User: What chemical problem does a minibinder face on this Roadblock/LC7 domain-containing protein from Rhodobacterales?

Target: MDITGRLHSLRETTPGCALVAFGDLSTQLVLRSSAAVQVRQEFLDQLCAQAEHGFCLQDALAGWNTPRGEGSAEVIVVTPQETRIYIRRPGAAQDTACDAILCVCDTESSARTLISPAMTLLHDLSEGA

Starting design: MDYYLRVTVYKKGVLLELFAEDDDGDDEEIFSAFVPPEKAGEIARKLEKKYGNIEIYLYIIIN

Computed backbone of the complex, before any changes:
């Protein structure tokens, strides 16, 4: 599987998307990324740290024993310049594998179109070959 | 009837908005509070006890 190729495809087919990255929340490390304009490693580190923090908060609010059903596995960050979306598989808090797709878009509308294909990508990566 | 909680984190506090969604997908806001961050979890757990399973949607606002 060519992870970087999948990330490129996802970014290029999503209007308004400037960055799609694949990260490990447990290490706060972005492992692969696709960007329209080269970004600094410090920015990638910030995204991964922010995603981990957001998911930790989301999990604390939902409680450990509450089934997480269909629906939201995302955290959205709105800034004056951009909308970021961090996407993980449902139920990831109970799993030691903490993979996430981290995206930077111009609008929330663009960012939300990434939820379904990012979850598909995460599922494909978890299944391997 | 499905329930979801929209949690919006601002610098000054956390806005909690509970919605009830009917089978047609129409939403009704049934609870709203702006609270210190340290109280958000307590309130979310109380809402879960009252309404059952609630899906969480998290937004973070950076000015």
């Amino acid at each position: 599987m060519d992870i970087t190729g999948r990330l490129h495809s996802l970014r290029e087919t999503t209007p308004g998307c400037a960055l799609v990255a694949f990260g490990d929340l447990s290490t706060q490390l972005v492992l692969r990324s696709s960007a329209a304009v080269q970004v600094r490693q410090e920015f990638l580190d910030q995204l991964c740290a922010q995603a981990e923090h957001g998911f930790c908060l989301q999990d604390a609010l939902a409680g450990w024993n509450t089934p997480r059903g269909e629906g939201s596995a995302e955290v959205i960050v709105v800034t004056p310049q951009e909308t970021r979306i961090y996407i993980r598989r449902p139920g990831a808090a109970q799993d030691t594998a903490c993979d996430a797709i981290l995206c930077v878009c111009d609008t929330e509308s663009s960012a939300r179109t990434l939820i379904s294909p990012a979850m598909t990508l995460l599922h494909d990566l978890s299944e391997g070959a | 009837m499905d329930y979801y909680l929209r949690v919006t984190v601002y610098k000054k506090g956390v806005l909690l908005e509970l919605f009830a969604e009917d089978d047609d997908g129409d939403d009704e806001e049934i609870f709203s509070a702006f609270v210190p961050p340290e109280k958000a979890g307590e309130i979310a757990r109380k809402l879960e006890k009252k309404y059952g399973n609630i899906e969480i949607y998290l937004y973070i606002i950076i000015n």

Model: It must satisfy the backbone hydrogen bonds of an exposed strand edge while covering the hydrophobic side of a neighbouring helix. The binder's fourth strand pairs with target Ile76 and Val78, while its Val7 and Ile56 rest against target Leu61 on the helix. All structures and binding effects here are model predictions, and experiments might show otherwise.

User: What comes of changing asparagine 53 to tyrosine and tyrosine 57 to lysine?

Model: The pair is predicted to strengthen binding and becomes the working design. In a binder loop, Asn53 only grazes target Thr66, whereas the tyrosine ring lies against Thr66 and Pro67. On the binder's fourth strand, Lys57 gives up Tyr57's contact with target Ser72. The added loop packing may explain the gain, but neither mutation is tested alone.

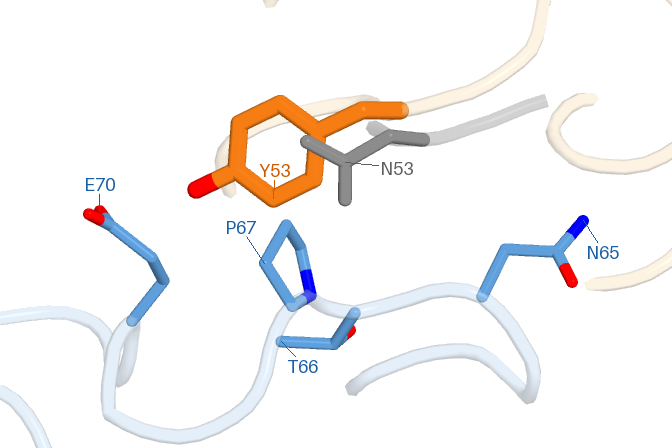
Asparagine 53 to tyrosine near target Thr66 and Pro67, with the old side chain gray, the new one orange and target residues blue. Throughout, dashed lines are the polar contacts of just the one model drawn; some don't hold up in repeat predictions, and the text doesn't count them.

User: And glutamate 48 to glutamine, in the binder's helix?

Model: It comes out ahead in the prediction and is kept. Glu48 touches target Asn65 and hydrogen-bonds to the Thr66 backbone; Gln48 instead bonds to the backbone of target Leu61 and Ala62. The binder's Ile56 backbone also gains a bond to target Gln58. Unlike a carboxylate, an amide can donate hydrogen bonds, which probably suits the carbonyls at this helix end.

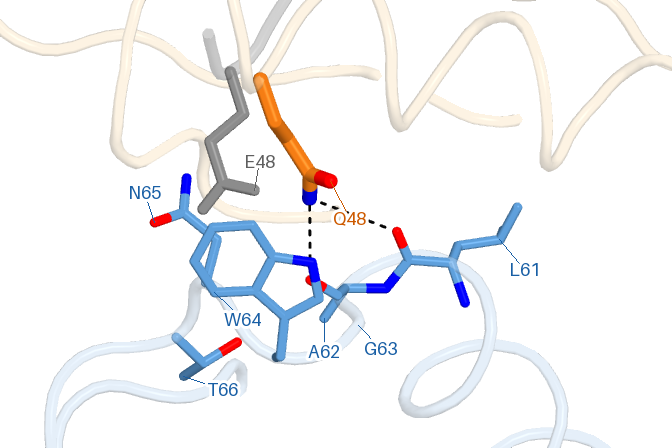
Glutamate 48 to glutamine, with target Leu61, Ala62, Asn65 and Thr66.

User: What about glutamine 48 to valine?

Model: Predicted affinity is far lower, so glutamine stays. Valine meets target Trp64, but its side chain cannot hydrogen-bond to Leu61 and Ala62. The bond between binder Ile56 and target Gln58 disappears too. Hydrophobic contact seems a poor substitute here.

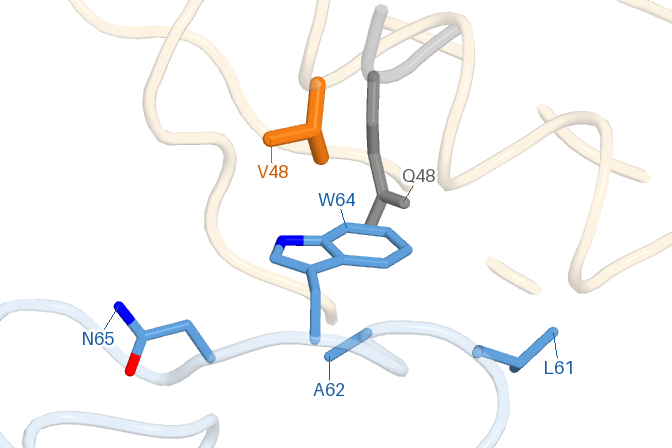
Glutamine 48 to valine beside target Leu61, Ala62 and Trp64.

User: How does tyrosine 53 to phenylalanine fare?

Model: It scores below the working design and is dropped. Without its hydroxyl, the ring leaves target Thr66, Pro67 and Glu70 for Trp64, and binder Gln48 loses its bonds to the target backbone. The hydroxyl may favor a loop arrangement that also supports those bonds.

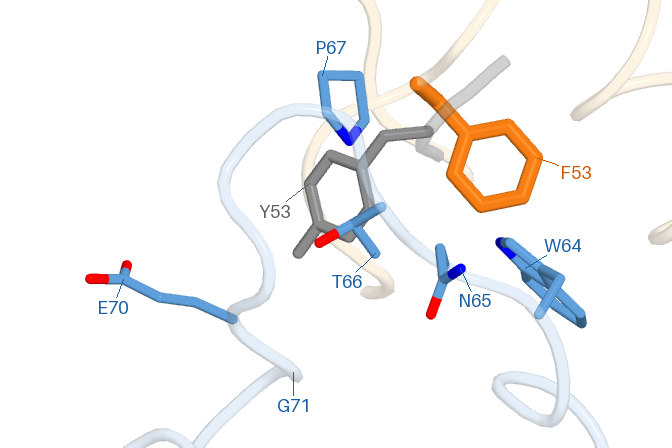
Tyrosine 53 to phenylalanine, with target Trp64, Thr66, Pro67 and Glu70.

User: And leucine 58 to methionine, on the pairing strand?

Model: Predicted affinity is about unchanged, and leucine remains. Methionine preserves the backbone pairing with target Ile76 and the contacts with target Leu57, Gln58 and Val75, though not Gly54. A flexible hydrophobic chain of similar size apparently serves as well between the target's helix and strand.

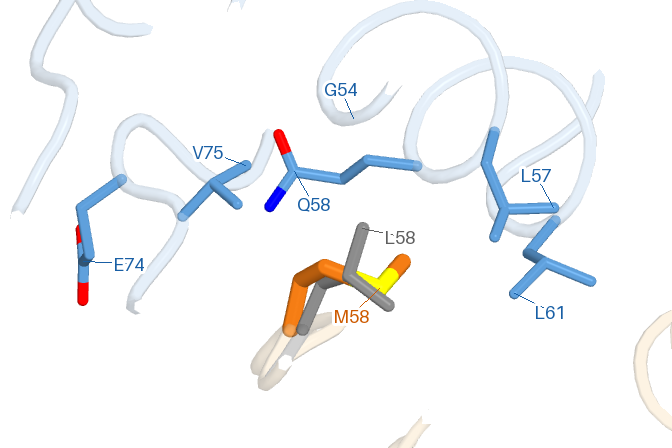
Leucine 58 to methionine among target Gly54, Leu57, Gln58 and Val75.

User: What about glutamine 48 to methionine with isoleucine 62 to valine?

Model: This design underperforms badly in silico and is set aside. Met48 touches target Ala62 and Asn65 in place of glutamine's hydrogen bonds. At the end of the binder's strand, Val62 still pairs with target Val78 and touches Thr79, but no longer reaches Val77. Either loss could contribute, and the first echoes valine at position 48.

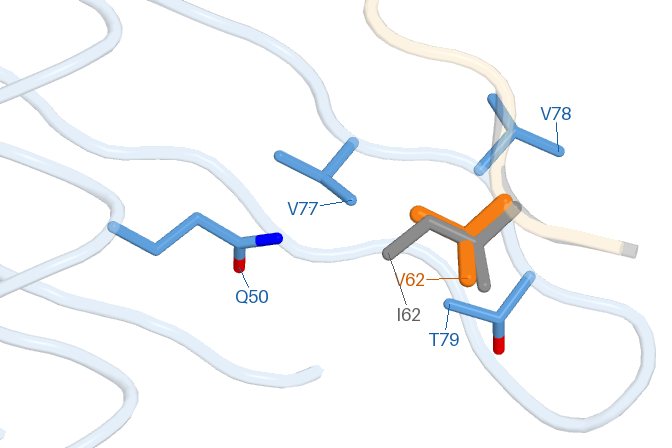
Isoleucine 62 to valine near target Val77, Val78 and Thr79.

User: And alanine 44 to glycine together with tyrosine 53 to phenylalanine?

Model: The combination falls far behind in the prediction and is not kept. Phe53 again trades the target's loop for Trp64, and binder position 44 shifts its faint contact from target Leu61 to Trp64. Binder Gln48 and Ile56 lose their hydrogen bonds to the target helix, although new contacts form with target Gly71 and Val75. Glycine may compound the phenylalanine's cost by loosening the binder's helix.

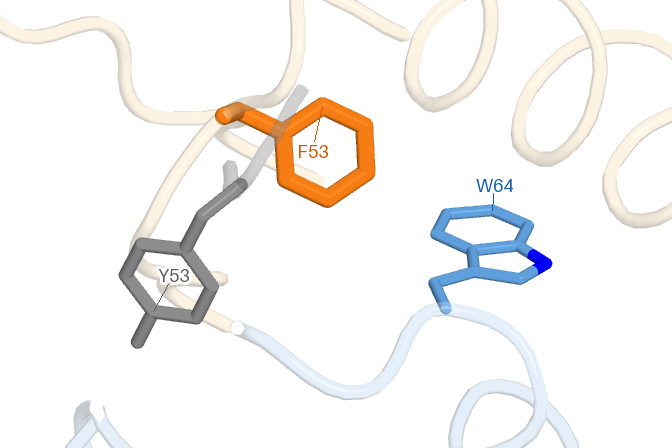
Tyrosine 53 to phenylalanine near target Trp64, with the old binder laid onto the new pose.

User: What does leucine 58 to tyrosine do?

Model: It is predicted to weaken binding greatly, so leucine stays. No reliable bound arrangement emerges, leaving the new contacts unknown. Leucine's space between target Gly54, Leu57, Gln58 and Val75 plausibly accepts methionine but not a rigid, bulkier ring.

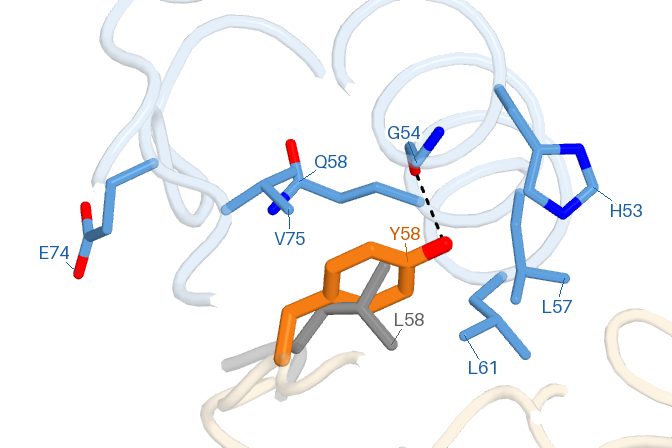
Leucine 58 to tyrosine among target Gly54, Leu57, Gln58 and Val75.

User: How about isoleucine 56 to glutamine plus isoleucine 62 to valine?

Model: The pair scores below the working design and is discarded. Binder Ile56 nestles against target Gln58, Leu61 and Ala62, while polar Gln56 retains only Leu61 and loses the backbone's bonds to target Gln58 and Ser72. Val62 again misses target Val77, and binder Gln48 loses its hydrogen bonds. Thinner hydrophobic packing may matter, but the mutations' effects cannot be separated.

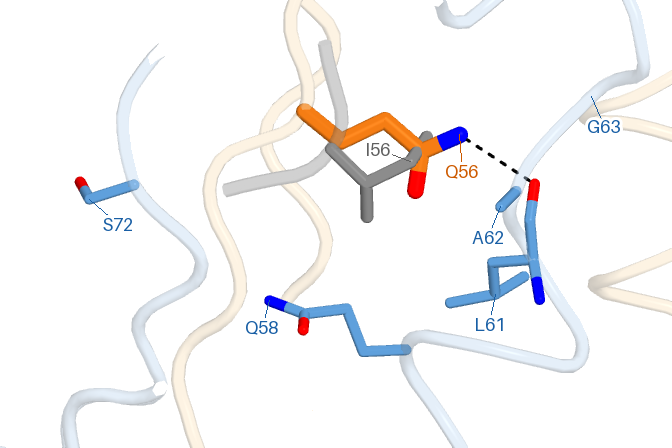
Isoleucine 56 to glutamine beside target Gln58, Leu61 and Ala62.

User: And glutamate 55 to serine with tyrosine 59 to asparagine?

Model: Predicted affinity is much lower, and neither strand mutation is retained. Binder Tyr59 lies against target Ile76 and Glu108 and hydrogen-bonds to Glu108 and Arg112; the shorter asparagine merely brushes Ile76 and Arg112. Ser55 removes a negative charge near target Glu74 but hardly reaches Ser72. Losing the tyrosine is the likelier cause, though it is not isolated.

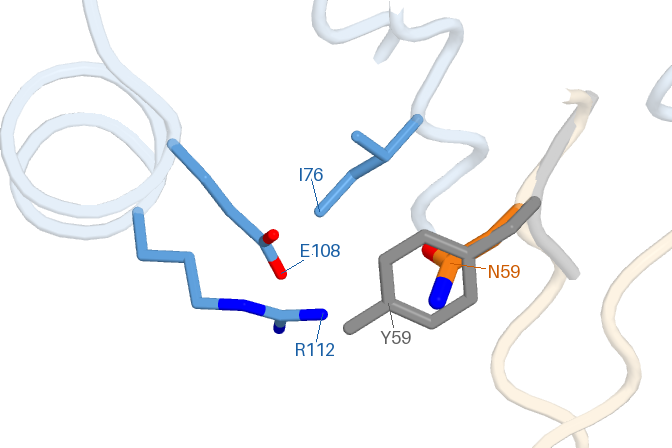
Tyrosine 59 to asparagine, with target Ile76, Glu108 and Arg112.

User: What happens with isoleucine 56 to tryptophan?

Model: It scores far below the working design, which stands. The prediction cannot place this binder with confidence. The large indole probably does not fit where isoleucine meets target Gln58, Leu61 and Ala62.

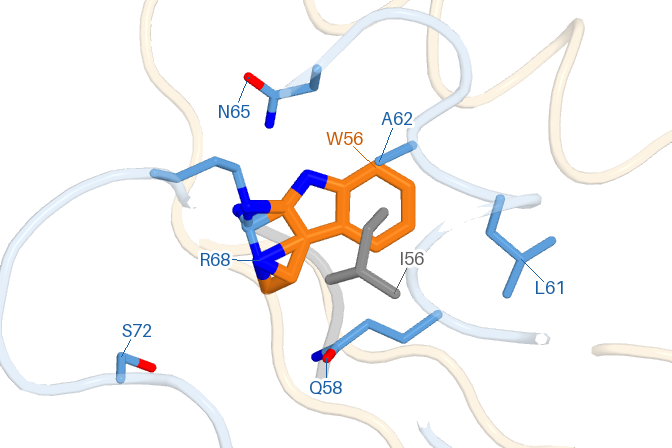
Isoleucine 56 to tryptophan near target Gln58, Leu61, Ala62 and Ser72.

User: And alanine 44 to methionine, in the binder's helix?

Model: It is predicted to weaken binding sharply, so alanine remains. Alanine only skims target Leu61, whereas methionine presses against Leu61 and Trp64. However, binder Gln48 loses its hydrogen bonds and Tyr53 leaves target Pro67. The extra bulk seems to displace more useful interactions.

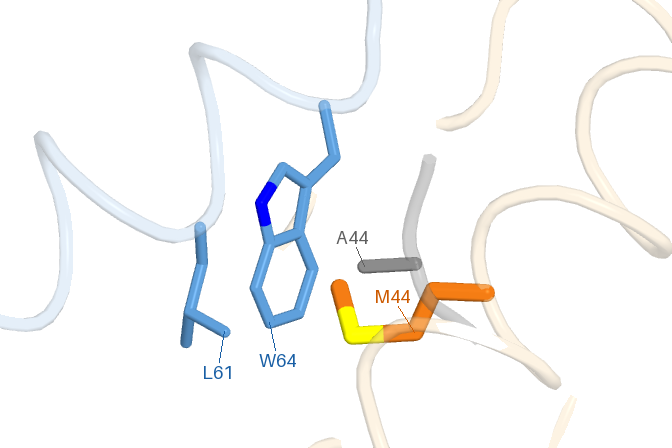
Alanine 44 to methionine beside target Leu61 and Trp64.

User: What about glutamate 55 to aspartate?

Model: It outperforms the working design in silico and is carried forward. Glu55 sits near target Glu74, a like charge. The shorter Asp55 settles against target Gly71 and Ser72, hydrogen-bonding to the serine's backbone and side chain. Binder Lys57 gains a bond to that serine as Ile56 loses its own. Shortening the chain probably positions the carboxylate better and may ease repulsion.

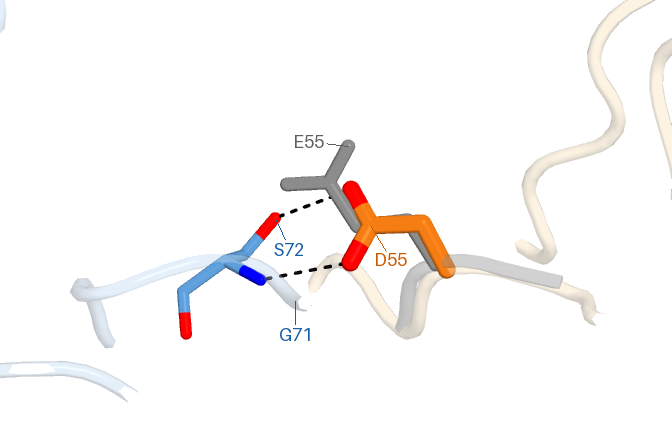
Glutamate 55 to aspartate, with target Gly71 and Ser72.

User: And aspartate 2 to serine with isoleucine 62 to leucine?

Model: The design comes out about level in the prediction and is not adopted. Position 2, on the binder's first strand, makes no lasting target contact either way. Leu62 reproduces isoleucine's contacts with target Val77, Val78 and Thr79, suggesting that either isomer fits. Contacts around target Gly71 and Ser72 shuffle without evident net effect.

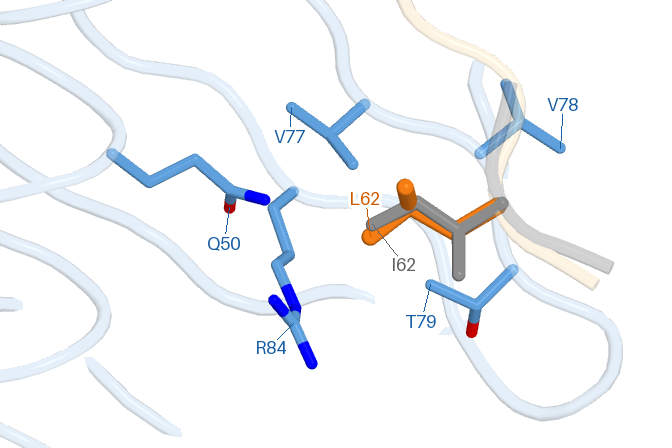
Isoleucine 62 to leucine near target Val77, Val78 and Thr79.

User: What if glycine 41 to phenylalanine accompanies isoleucine 62 to leucine?

Model: Predicted affinity is much the same, so the working design stays. Leu62 behaves as before. In the binder's helix, Gly41 scarcely meets target Leu61, while Phe41 covers target Leu57, Ala60 and Leu61. The contacts do not explain why this brings no gain.

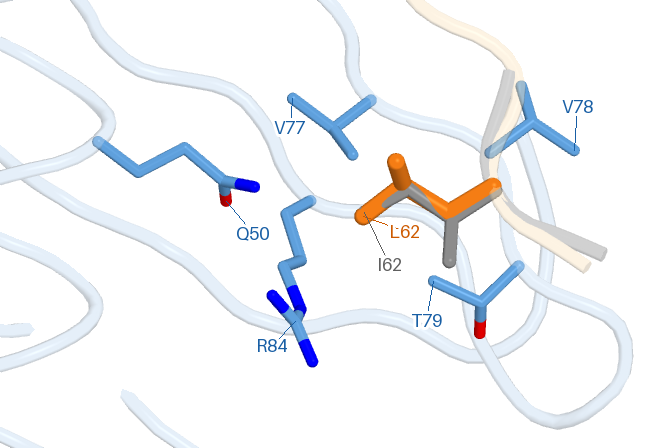
Isoleucine 62 to leucine, with target Gln50, Val77 and Thr79.

User: And tyrosine 4 to tryptophan?

Model: It scores on a par with the working design and is left out. Neither ring on the binder's first strand makes steady contact with the target, which probably explains the indifference.

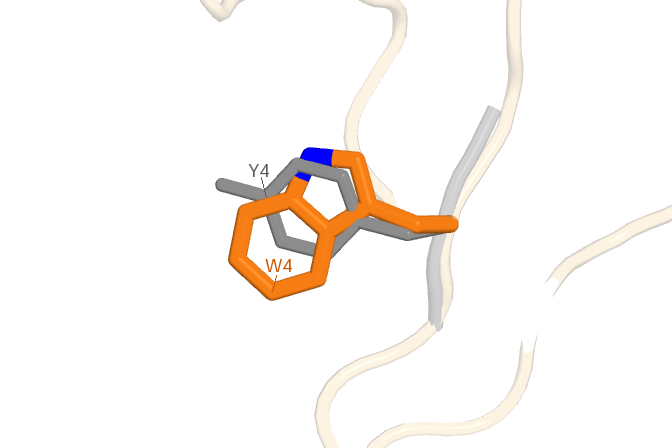
Tyrosine 4 to tryptophan, with no target residue close enough to draw.

User: Which design is best overall?

Model: The one combining glutamate 48 to glutamine, asparagine 53 to tyrosine, glutamate 55 to aspartate and tyrosine 57 to lysine. It comes out far ahead of the start in the prediction, with a confidently modelled interface.

Final design: MDYYLRVTVYKKGVLLELFAEDDDGDDEEIFSAFVPPEKAGEIARKLQKKYGYIDIKLYIIIN

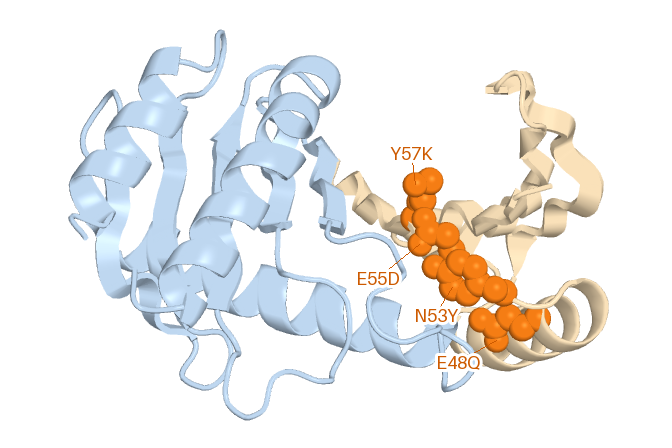
The final complex, with the target pale blue, the binder pale orange and the changed side chains as orange spheres.

User: What does this target want from a binder?

Model: The predictions favor a binder strand whose Leu58, Ile60 and Ile62 pair with the target backbone at Ile76 and Val78. Medium-sized hydrophobic side chains suit it: isoleucine at 56, leucine or methionine at 58, and isoleucine or leucine at 62. Binder Tyr59 adds a ring that reaches target Glu108 and Arg112.

Around that core, they favor well-placed polar groups on the binder: Gln48 at the target helix's end, Tyr53 along the following loop, and Asp55 at target Ser72. They disfavor large aromatics at binder positions 56 and 58, hydrophobic replacements at 48, phenylalanine at 53 and methionine at 44. Extra packing appears to be a poor trade when it disturbs those hydrogen bonds.